# Designing a minibinder against a Thermofilum pendens DUF4143 protein

A helical phenylalanine, set among alanine, methionine and valine side chains, is the landmark of this site on the DUF4143 domain-containing protein from Thermofilum pendens. The starting binder was a three-helix protein of 67 residues. Every structure and outcome here was computed, and nothing was measured.

Target sequence: MVVSHRFGVLTESAFREAMKYVVEEVLGAGAVRRVTMYDEEGLVYGHKSEVEVDLVVRDREHILVEVKSRVSRGDVAELYRVGLLYEKLYGVKPRLVLVGGFIDTDAWETAGALGVALKPALKE

Starting binder: QVDLNLLAAAIIALDMRAEWEREDGNYEFADELEDLKERLQDVWENEDYEEVDDILDEAREVVRRYQ

Modelled complex:
């Protein structure tokens, strides 16, 4: 797993804190928050659950961000469903961004079909 | 020890801000932000992690110049 060694310890909570710092303090470009949603109808995982995602707010744009060391097609579909839940609860269609150190080839196809932006942290 | 969360966050945030500025027609600003993003990607690839803070300081300066 050559790619996994380059990521070290990439965790959702540490990434959120870093993103908040960079977006708010370095760039002055918006606000970063963690959003917790109750998925009563099971839209994301097929059963009732709490779903958490990072939100970047710029002007009136809502951007949902997820971070994975490796991004699969399934991860793309999951974020898409999180976006559907968000829109149902908040009435705003969010932009969807999935960050990864390594992105599976078939994840690019699904992201294009579902409108999920994939952002590799490493050059391609 | 390297903070890969900071590095990843910086790369993504610069990419997003550059996109927004380009959509607004601020092409020179967007180009500078993209250059900073690419330098952070080089830092990751080359494992030159000590440069991260300096590049973020440059990012603050670039933002200030276009305020």
């Amino acid at each position: 797993m050559v790619v996994s060694h380059r990521f070290g310890v990439l965790t959702e909570s540490a990434f959120r804190e870093a993103m908040k710092y960079v977006v708010e303090e370095v760039l002055g470009a918006g606000a970063v928050r963690r959003v917790t949603m109750y998925d009563e109808e099971g839209l994301v995982y097929g059963h009732k659950s709490e779903v958490e995602v990072d939100l970047v707010v710029r002007d009136r744009e809502h951007i949902l961000v997820e971070v994975k060391s490796r991004v699969s097609r399934g991860d793309v579909a999951e974020l898409y469903r999180v976006g559907l839940l968000y829109e149902k609860l908040y009435g705003v269609k969010p932009r969807l961004v999935l960050v990864g150190g390594f992105i599976d080839t078939d994840a690019w196809e699904t992201a294009g079909a579902l409108g999920v932006a994939l952002k590799p942290a490493l050059k391609e | 020890q390297v903070d890969l969360n900071l590095l990843a966050a910086a790369i993504i945030a610069l990419d997003m801000r550059a996109e927004w500025e380009r959509e607004d027609g601020n092409y020179e600003f967007a180009d500078e932000l993209e250059d900073l993003k690419e330098r952070l990607q080089d830092v990751w690839e080359n494992e030159d992690y000590e440069e991260v803070d300096d590049i973020l300081d440059e990012a603050r300066e670039v933002v200030r110049r276009y305020q």

The binder's first helix made most of the contacts, running from the target's Phe7 loop past Phe15 to Arg58 and Arg95. Its second helix met the target's tail around Leu122, and its third lay against the target's Tyr21, Val26 and Leu27. A script chose each round's edits and applied them to the current lead, meaning the best design so far.

## Round 1: Asn5Trp, Glu38Asp

With Asn5Trp and Glu38Asp, predicted affinity fell sharply. Binder Asn5 had hydrogen-bonded to the backbone of the target's Val9 and Thr11, while Glu38 only grazed the target. The variant could not be placed reliably. Tryptophan cannot reproduce the small amide's bonding pattern, making it the likelier culprit, though neither edit was tested alone.

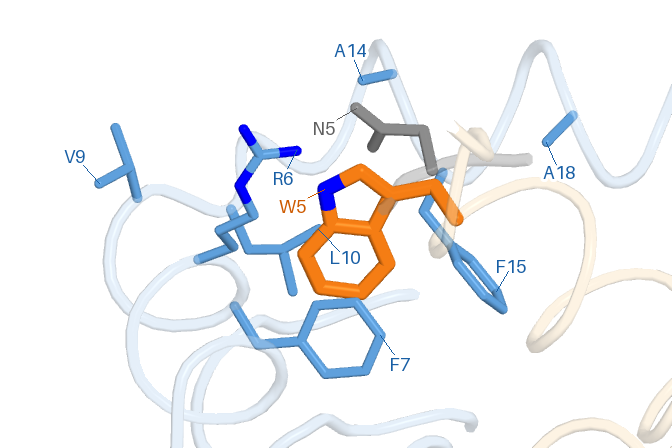
Asn5Trp near the target's Val9, Leu10 and Phe15, with the old side chain gray, the new one orange and target residues blue. Here and below, any dashes link polar atoms that lie close in one sampled model; the description keeps to bonds found in a majority of the models.

## Round 2: Ala9Val, Glu38Pro, Arg60Phe

Predicted affinity for the Ala9Val, Glu38Pro and Arg60Phe variant went far down, and its position on the target was uncertain. Any of the three could have contributed. Valine added bulk against the target's Phe15, Ala18 and Met19, proline could disrupt the binder's second helix, and phenylalanine could not keep Arg60's hydrogen bond to the target's Tyr21.

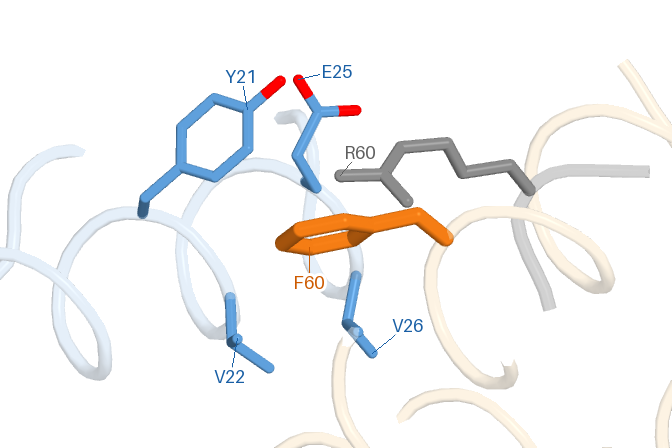
Arg60Phe beside the target's Tyr21, Val22, Glu25 and Val26.

## Round 3: Asn5Val, Ala9Leu, Gln41Tyr

The Asn5Val, Ala9Leu and Gln41Tyr variant looked likely to bind much worse than the current lead. No dependable binding mode emerged. Valine removed the hydrogen-bonding amide at binder position 5, leucine enlarged position 9, and tyrosine replaced a glutamine resting on the target's Lys123. Their effects could not be separated.

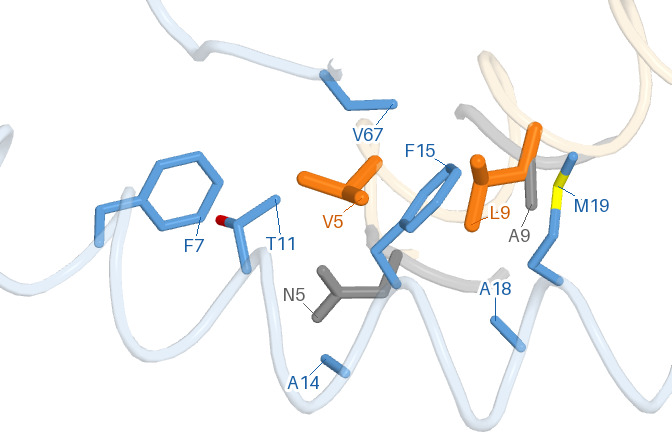
Asn5Val and Ala9Leu near the target's Thr11, Phe15, Ala18 and Met19.

## Round 4: Trp20Lys

With Trp20Lys, the current lead was outperformed in the prediction, and the edit was kept. The binder's tryptophan had lain against the target's Arg58 and Ile63. Lysine still touched Arg58 and added a salt bridge to the target's Asp59, while the backbone of binder Met16 gained a hydrogen bond to Arg58.

A flexible, charged side chain plausibly suited this polar edge better than a large ring. The gain came despite binder Asp24 losing its bridge to Arg58, and binder Leu4 its contact with the target's Phe7.

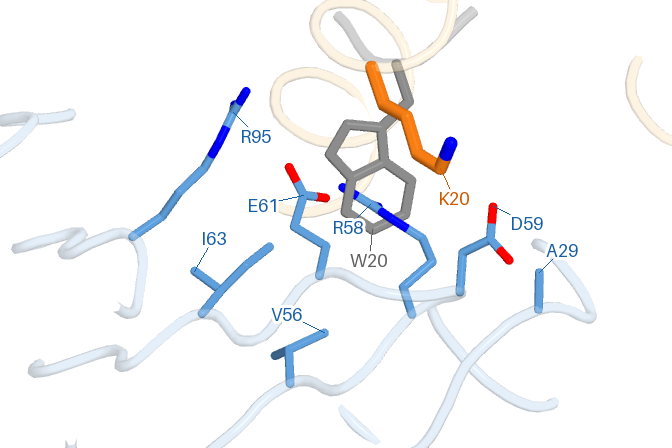
Trp20Lys among the target's Arg58, Asp59, Glu61 and Ile63.

## Round 5: Tyr49Phe, Arg60Asp

Tyr49Phe and Arg60Asp were tried together, and modelled binding dropped steeply, leaving no trustworthy complex. Binder Tyr49 had no consistent target contact, so suspicion fell on Arg60, which had reached the target's Tyr21 and Val26. Aspartate is much shorter and would bring negative charge near the target's Glu25, although an effect of Tyr49Phe on the fold could not be excluded.

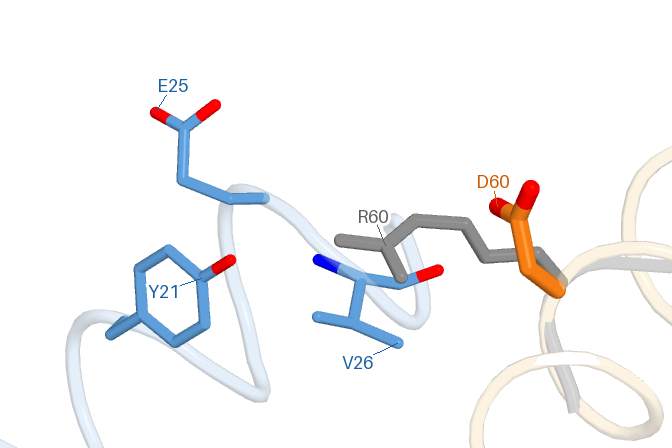
Arg60Asp near the target's Tyr21, Glu25 and Val26.

## Round 6: Ala8Lys, Ile12Pro, Glu23Leu

Taken together, Ala8Lys, Ile12Pro and Glu23Leu appeared strongly unfavorable in the prediction. The binder shifted, and its Asn5 lost both backbone hydrogen bonds. Lys8 bonded to the backbone of the target's Val9 instead of resting on Phe15. Pro12 kept the target's Met19 and Val99 but lost Phe15 and Lys119, and Leu23 gave up a salt bridge to the target's Arg95. A proline within the main binding helix was a plausible cause, but was not isolated.

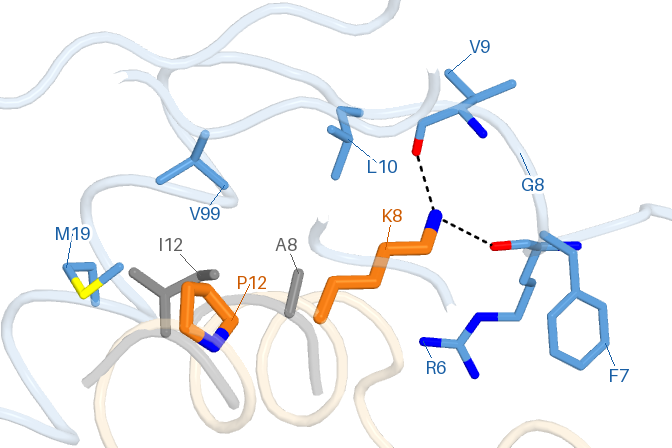
Ile12Pro and Ala8Lys with the target's Phe7, Val9, Met19 and Val99.

## Round 7: Ala9Leu, Leu14Ala, Asp15Leu

When the binder carried Ala9Leu, Leu14Ala and Asp15Leu, its expected affinity fell a long way, and no convincing arrangement was found. Binder Leu14 had only brushed the target's Leu27, but Asp15 had formed a salt bridge with the target's Lys119, which leucine cannot do. Position 9 was also enlarged again, so the lost bridge could not be singled out.

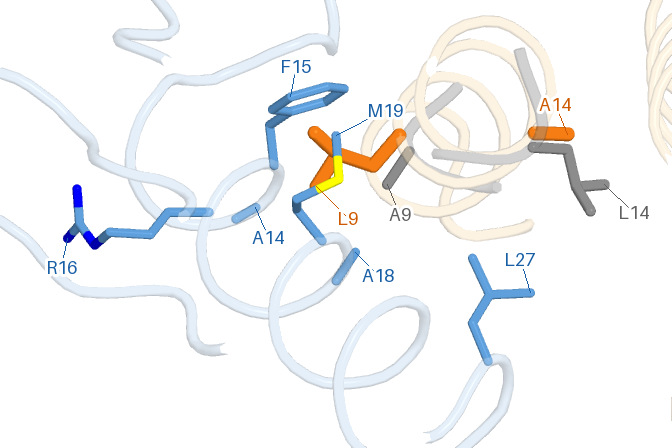
Ala9Leu and Leu14Ala, overlaid on the earlier design's pose, near the target's Phe15, Ala18, Met19 and Leu27.

## Round 8: Gln1Leu, Lys20Ala

Predicted affinity for the Gln1Leu and Lys20Ala variant went down. Binder Gln1 had been marginal, and leucine made no lasting contact there. Ala20 lost the bridge to the target's Asp59 and hardly reached Arg58. Binder Arg17 also came close to the like-charged Arg58, while binder Glu19 gained a bridge to the target's Arg95. This suggested that lysine had offered more than relief from tryptophan's bulk.

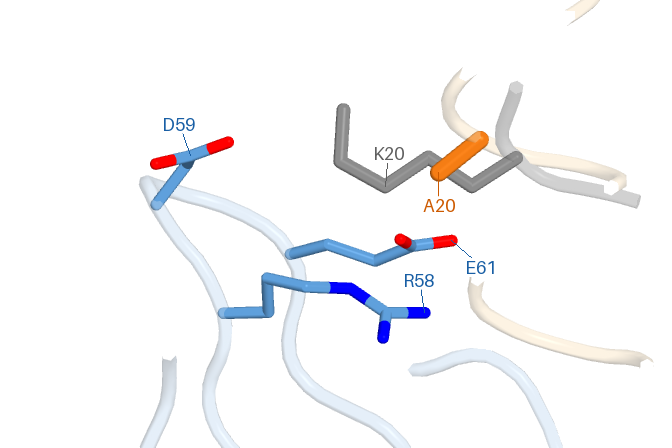
Lys20Ala beside the target's Arg58, Asp59 and Glu61.

## Round 9: Ala9Ile

Ala9Ile looked likely to bind far worse than the current lead, and the variant had no reliable placement. This single edit isolated binder position 9, whose methyl group sat against the target's Phe15, Ala18 and Met19. Isoleucine is also hydrophobic, so size and branching were the probable trouble. Crowding would fit the earlier valine and leucine variants too.

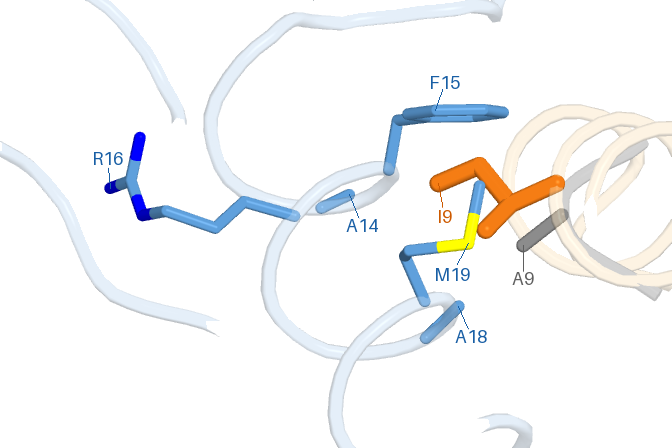
Ala9Ile, overlaid on the earlier design's pose, against the target's Phe15, Ala18 and Met19.

## Round 10: Asn5Gln, Ile11Tyr, Arg17Tyr

After Asn5Gln, Ile11Tyr and Arg17Tyr, the current lead remained much the better predicted binder. Gln5 touched the target's Leu10 and Ala14 but made neither of asparagine's backbone hydrogen bonds, suggesting that the amide's reach mattered. Tyr11 met the target's Leu122, and Tyr17 lay against Leu27 and Arg58 but lost the bond to Leu27's backbone. Binder Met16 lost its bond to Arg58 as well. The new ring contacts and a bridge from binder Glu21 to Arg58 apparently did not compensate.

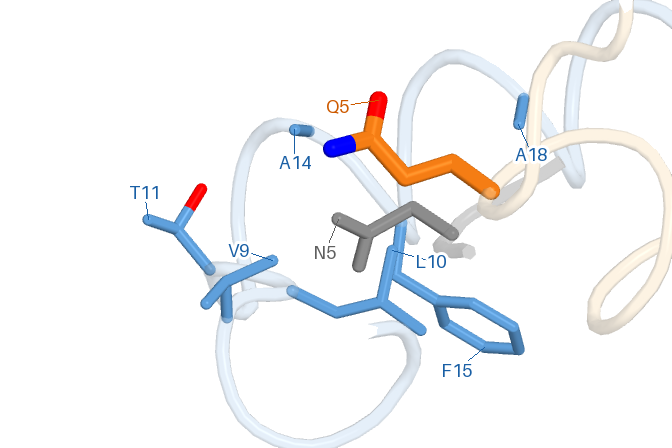
Asn5Gln beside the target's Val9, Leu10, Thr11 and Ala14.

## Round 11: Ala9Arg, Lys20Gln, Leu56Val

Ala9Arg, Lys20Gln and Leu56Val were tried, and modelled binding plunged, with no credible complex. Arginine put a long, charged group into the snug hydrophobic spot at binder position 9, probably trouble enough. However, Gln20 also removed the charge that had paired with the target's Asp59, and Val56 shortened a residue lightly touching the target's Tyr21 and Val26.

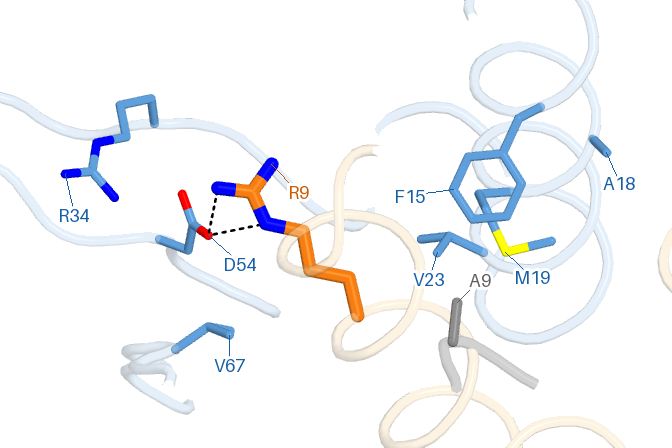
Ala9Arg among the target's Phe15, Ala18, Met19 and Val23.

## Round 12: Ala13Met, Leu14Ile, Trp44His

As a set, Ala13Met, Leu14Ile and Trp44His appeared to favor binding in the model, and all three were carried forward. Binder Ala13 had touched only the target's Val22, whereas methionine also reached Met19, Val23 and Val56. Ile14 remained peripheral, and His44 kept the target's Leu122 but lost Ala121.

Elsewhere, binder Leu7 and Ala8 gained contact with Leu122, and Met16 with the target's Val97. Binder Ile12 lost Met19, and Lys20 lost its packing with Arg58 and its Asp59 bridge, so that bridge was evidently dispensable here. Methionine filling spare hydrophobic space was an attractive explanation, but no variant isolated it.

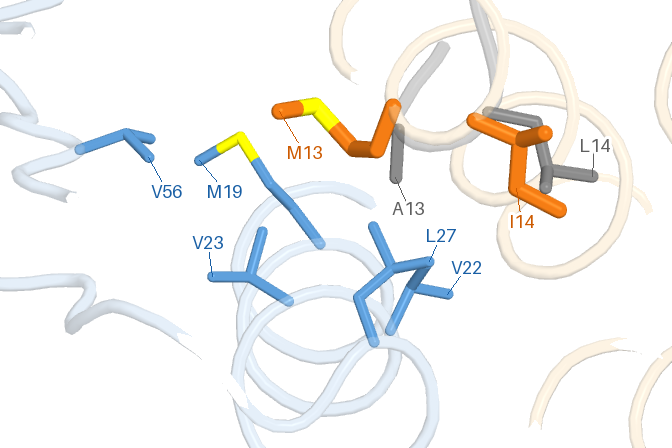
Ala13Met and Leu14Ile near the target's Met19, Val22, Val23, Leu27 and Val56.

## Round 13: Asp24Arg, Glu38Arg

With Asp24Arg and Glu38Arg, predicted affinity rose, and this variant became the current lead. Binder Asp24 had been sitting close to the target's Asp59, and arginine turned that likely repulsion into a salt bridge. Binder Met16 also gained contact with the target's Arg95. Position 38 had no persistent contact before or after, so position 24 was the likelier source of the gain, though both edits made the binder less negative.

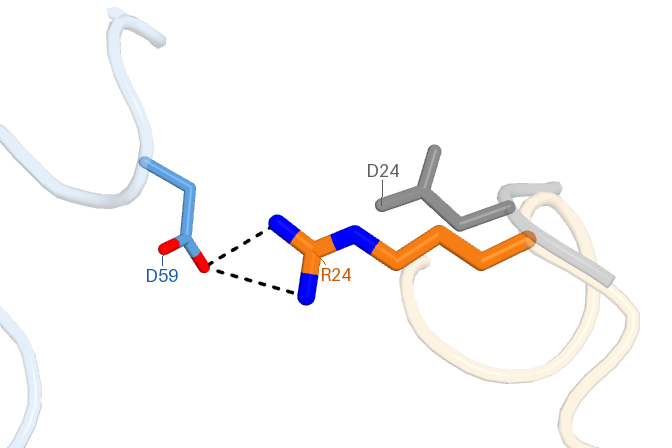
Asp24Arg beside the target's Asp59.

## Round 14: Ala8Asp

Predicted affinity for the Ala8Asp variant went down heavily. The binder's alanine had nestled against the target's Phe15, Ala121 and Leu122, while aspartate lost Phe15 and only skimmed the other two. Binder Leu4 and Leu7 also lost Leu122, and Asn5 lost its bond to the target's Val9. A carboxylate is costly to bury among nonpolar groups, which probably loosened this end of the helix.

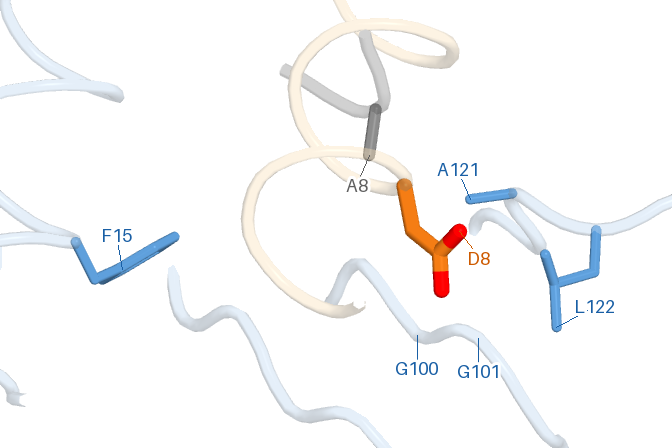
Ala8Asp between the target's Phe15, Ala121 and Leu122.

## Round 15: Leu4Glu

Leu4Glu looked likely to bind much more weakly than the current lead, and its docking was unresolved. Binder Leu4 had lain against the target's Phe7 and Leu122. Glutamate presumably spoiled that hydrophobic contact, and the target's nearby Glu124 may have added repulsion.

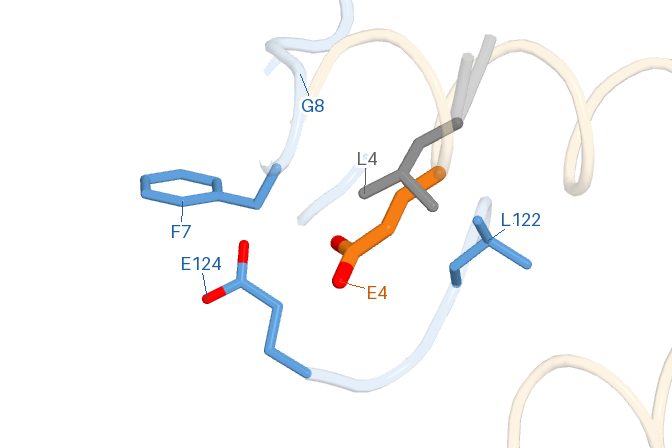
Leu4Glu, overlaid on the earlier design's pose, near the target's Phe7, Leu122 and Glu124.

## Round 16: Leu4Gln, Ile12Glu, His44Phe

Against Leu4Gln, Ile12Glu and His44Phe, the current lead stayed far ahead in predicted binding. The variant found no well-defined position. Two hydrophobic binder residues had turned polar: Leu4, and Ile12, which had contacted the target's Phe15, Val99 and Lys119. Phenylalanine also could not supply the side-chain hydrogen bond that His44 was by then making to the backbone of the target's Lys123. Each change could have hurt.

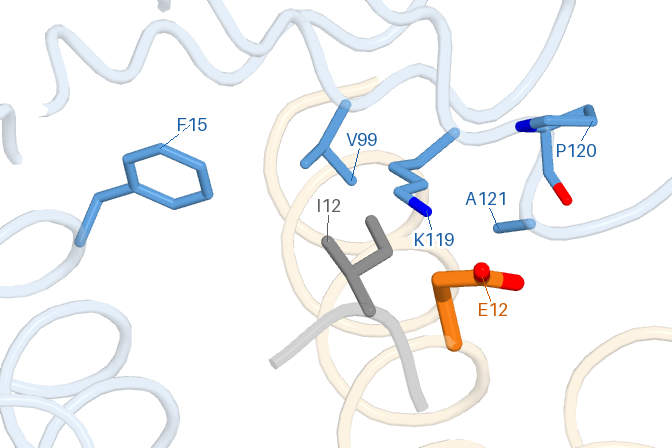
Ile12Glu near the target's Phe15, Val99 and Lys119.

## Round 17: Ile11Leu, Ile12Asn

Ile11Leu and Ile12Asn were tried, and modelled binding dropped greatly, again without a believable complex. The first was a conservative swap at a binder position with little target contact. The second put a polar amide against the target's Phe15 and Val99 and was the likelier cause, consistent with the proline and glutamate variants there.

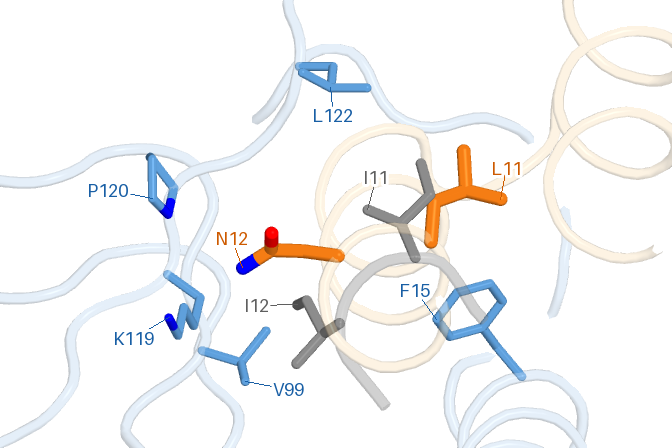
Ile12Asn and Ile11Leu near the target's Phe15, Val99, Lys119 and Leu122.

## Round 18: Met13Tyr, Lys20Glu

Together, Met13Tyr and Lys20Glu appeared to disfavor binding in the model. Tyr13 kept the target's Met19 and Val23 and added Phe15. Glu20 bridged to the target's Arg58 and Arg95, but sat near the like-charged Glu61. Meanwhile binder Ala9 lost Met19, and binder Met16 lost its Arg58 hydrogen bond and Arg95 contact while gaining the target's Lys119. With gains and losses mixed, the contacts did not settle the cause.

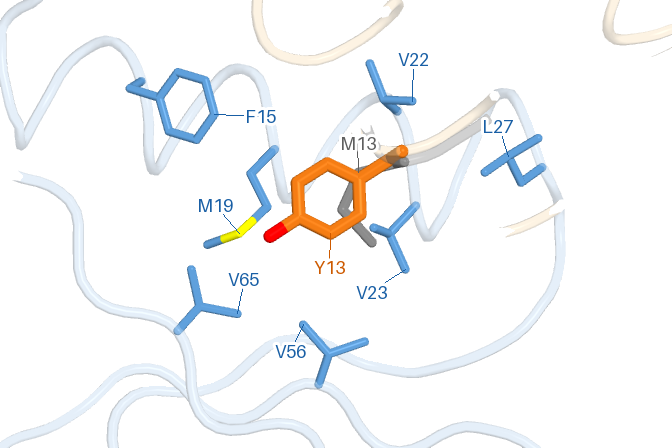
Met13Tyr among the target's Phe15, Met19, Val22 and Val23.

## The resulting design

The best design came from round 13 and carried Ala13Met, Leu14Ile, Trp20Lys, Asp24Arg, Glu38Arg and Trp44His. It was predicted to bind far better than the start, with a confidently modelled interface.

Final binder: QVDLNLLAAAIIMIDMRAEKERERGNYEFADELEDLKRRLQDVHENEDYEEVDDILDEAREVVRRYQ

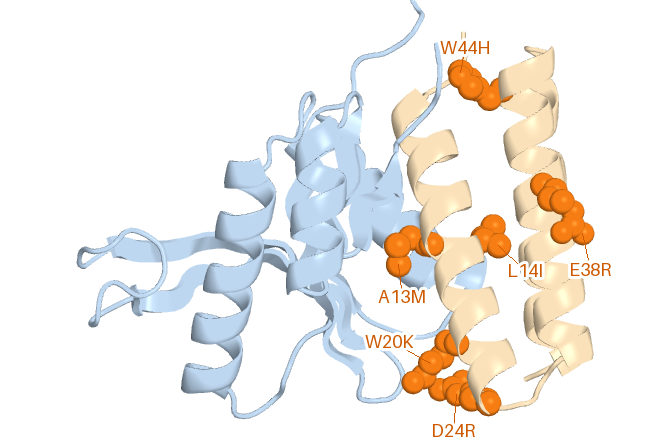
The whole final complex, with the target pale blue, the binder pale orange and side chains that differ from the start as orange spheres.

## What this target wants from a binder

The predictions favored a close, nonpolar fit of the binder's first helix around the target's Phe15. Single edits gave the firmest evidence, supporting alanine at binder positions 8 and 9 and hydrophobic leucine at 4. Combined edits also pointed to isoleucine at 12, flexible methionine at 13, and asparagine at 5 to bond with the target's loop backbone.

Around that core, the preferred designs had lysine rather than tryptophan at 20 and arginine at 24, facing the target's Asp59. They retained binder Asp15 against the target's Lys119 and binder Arg60 against its Tyr21, and had histidine at 44 beside its tail, though none of these last three was tested alone.

The predictions argued against extra bulk at binder position 9, acidic groups at 4 or 8, polar residues at 12, and proline within the helices. New salt bridges did not rescue variants that also lost hydrogen bonds involving backbone atoms.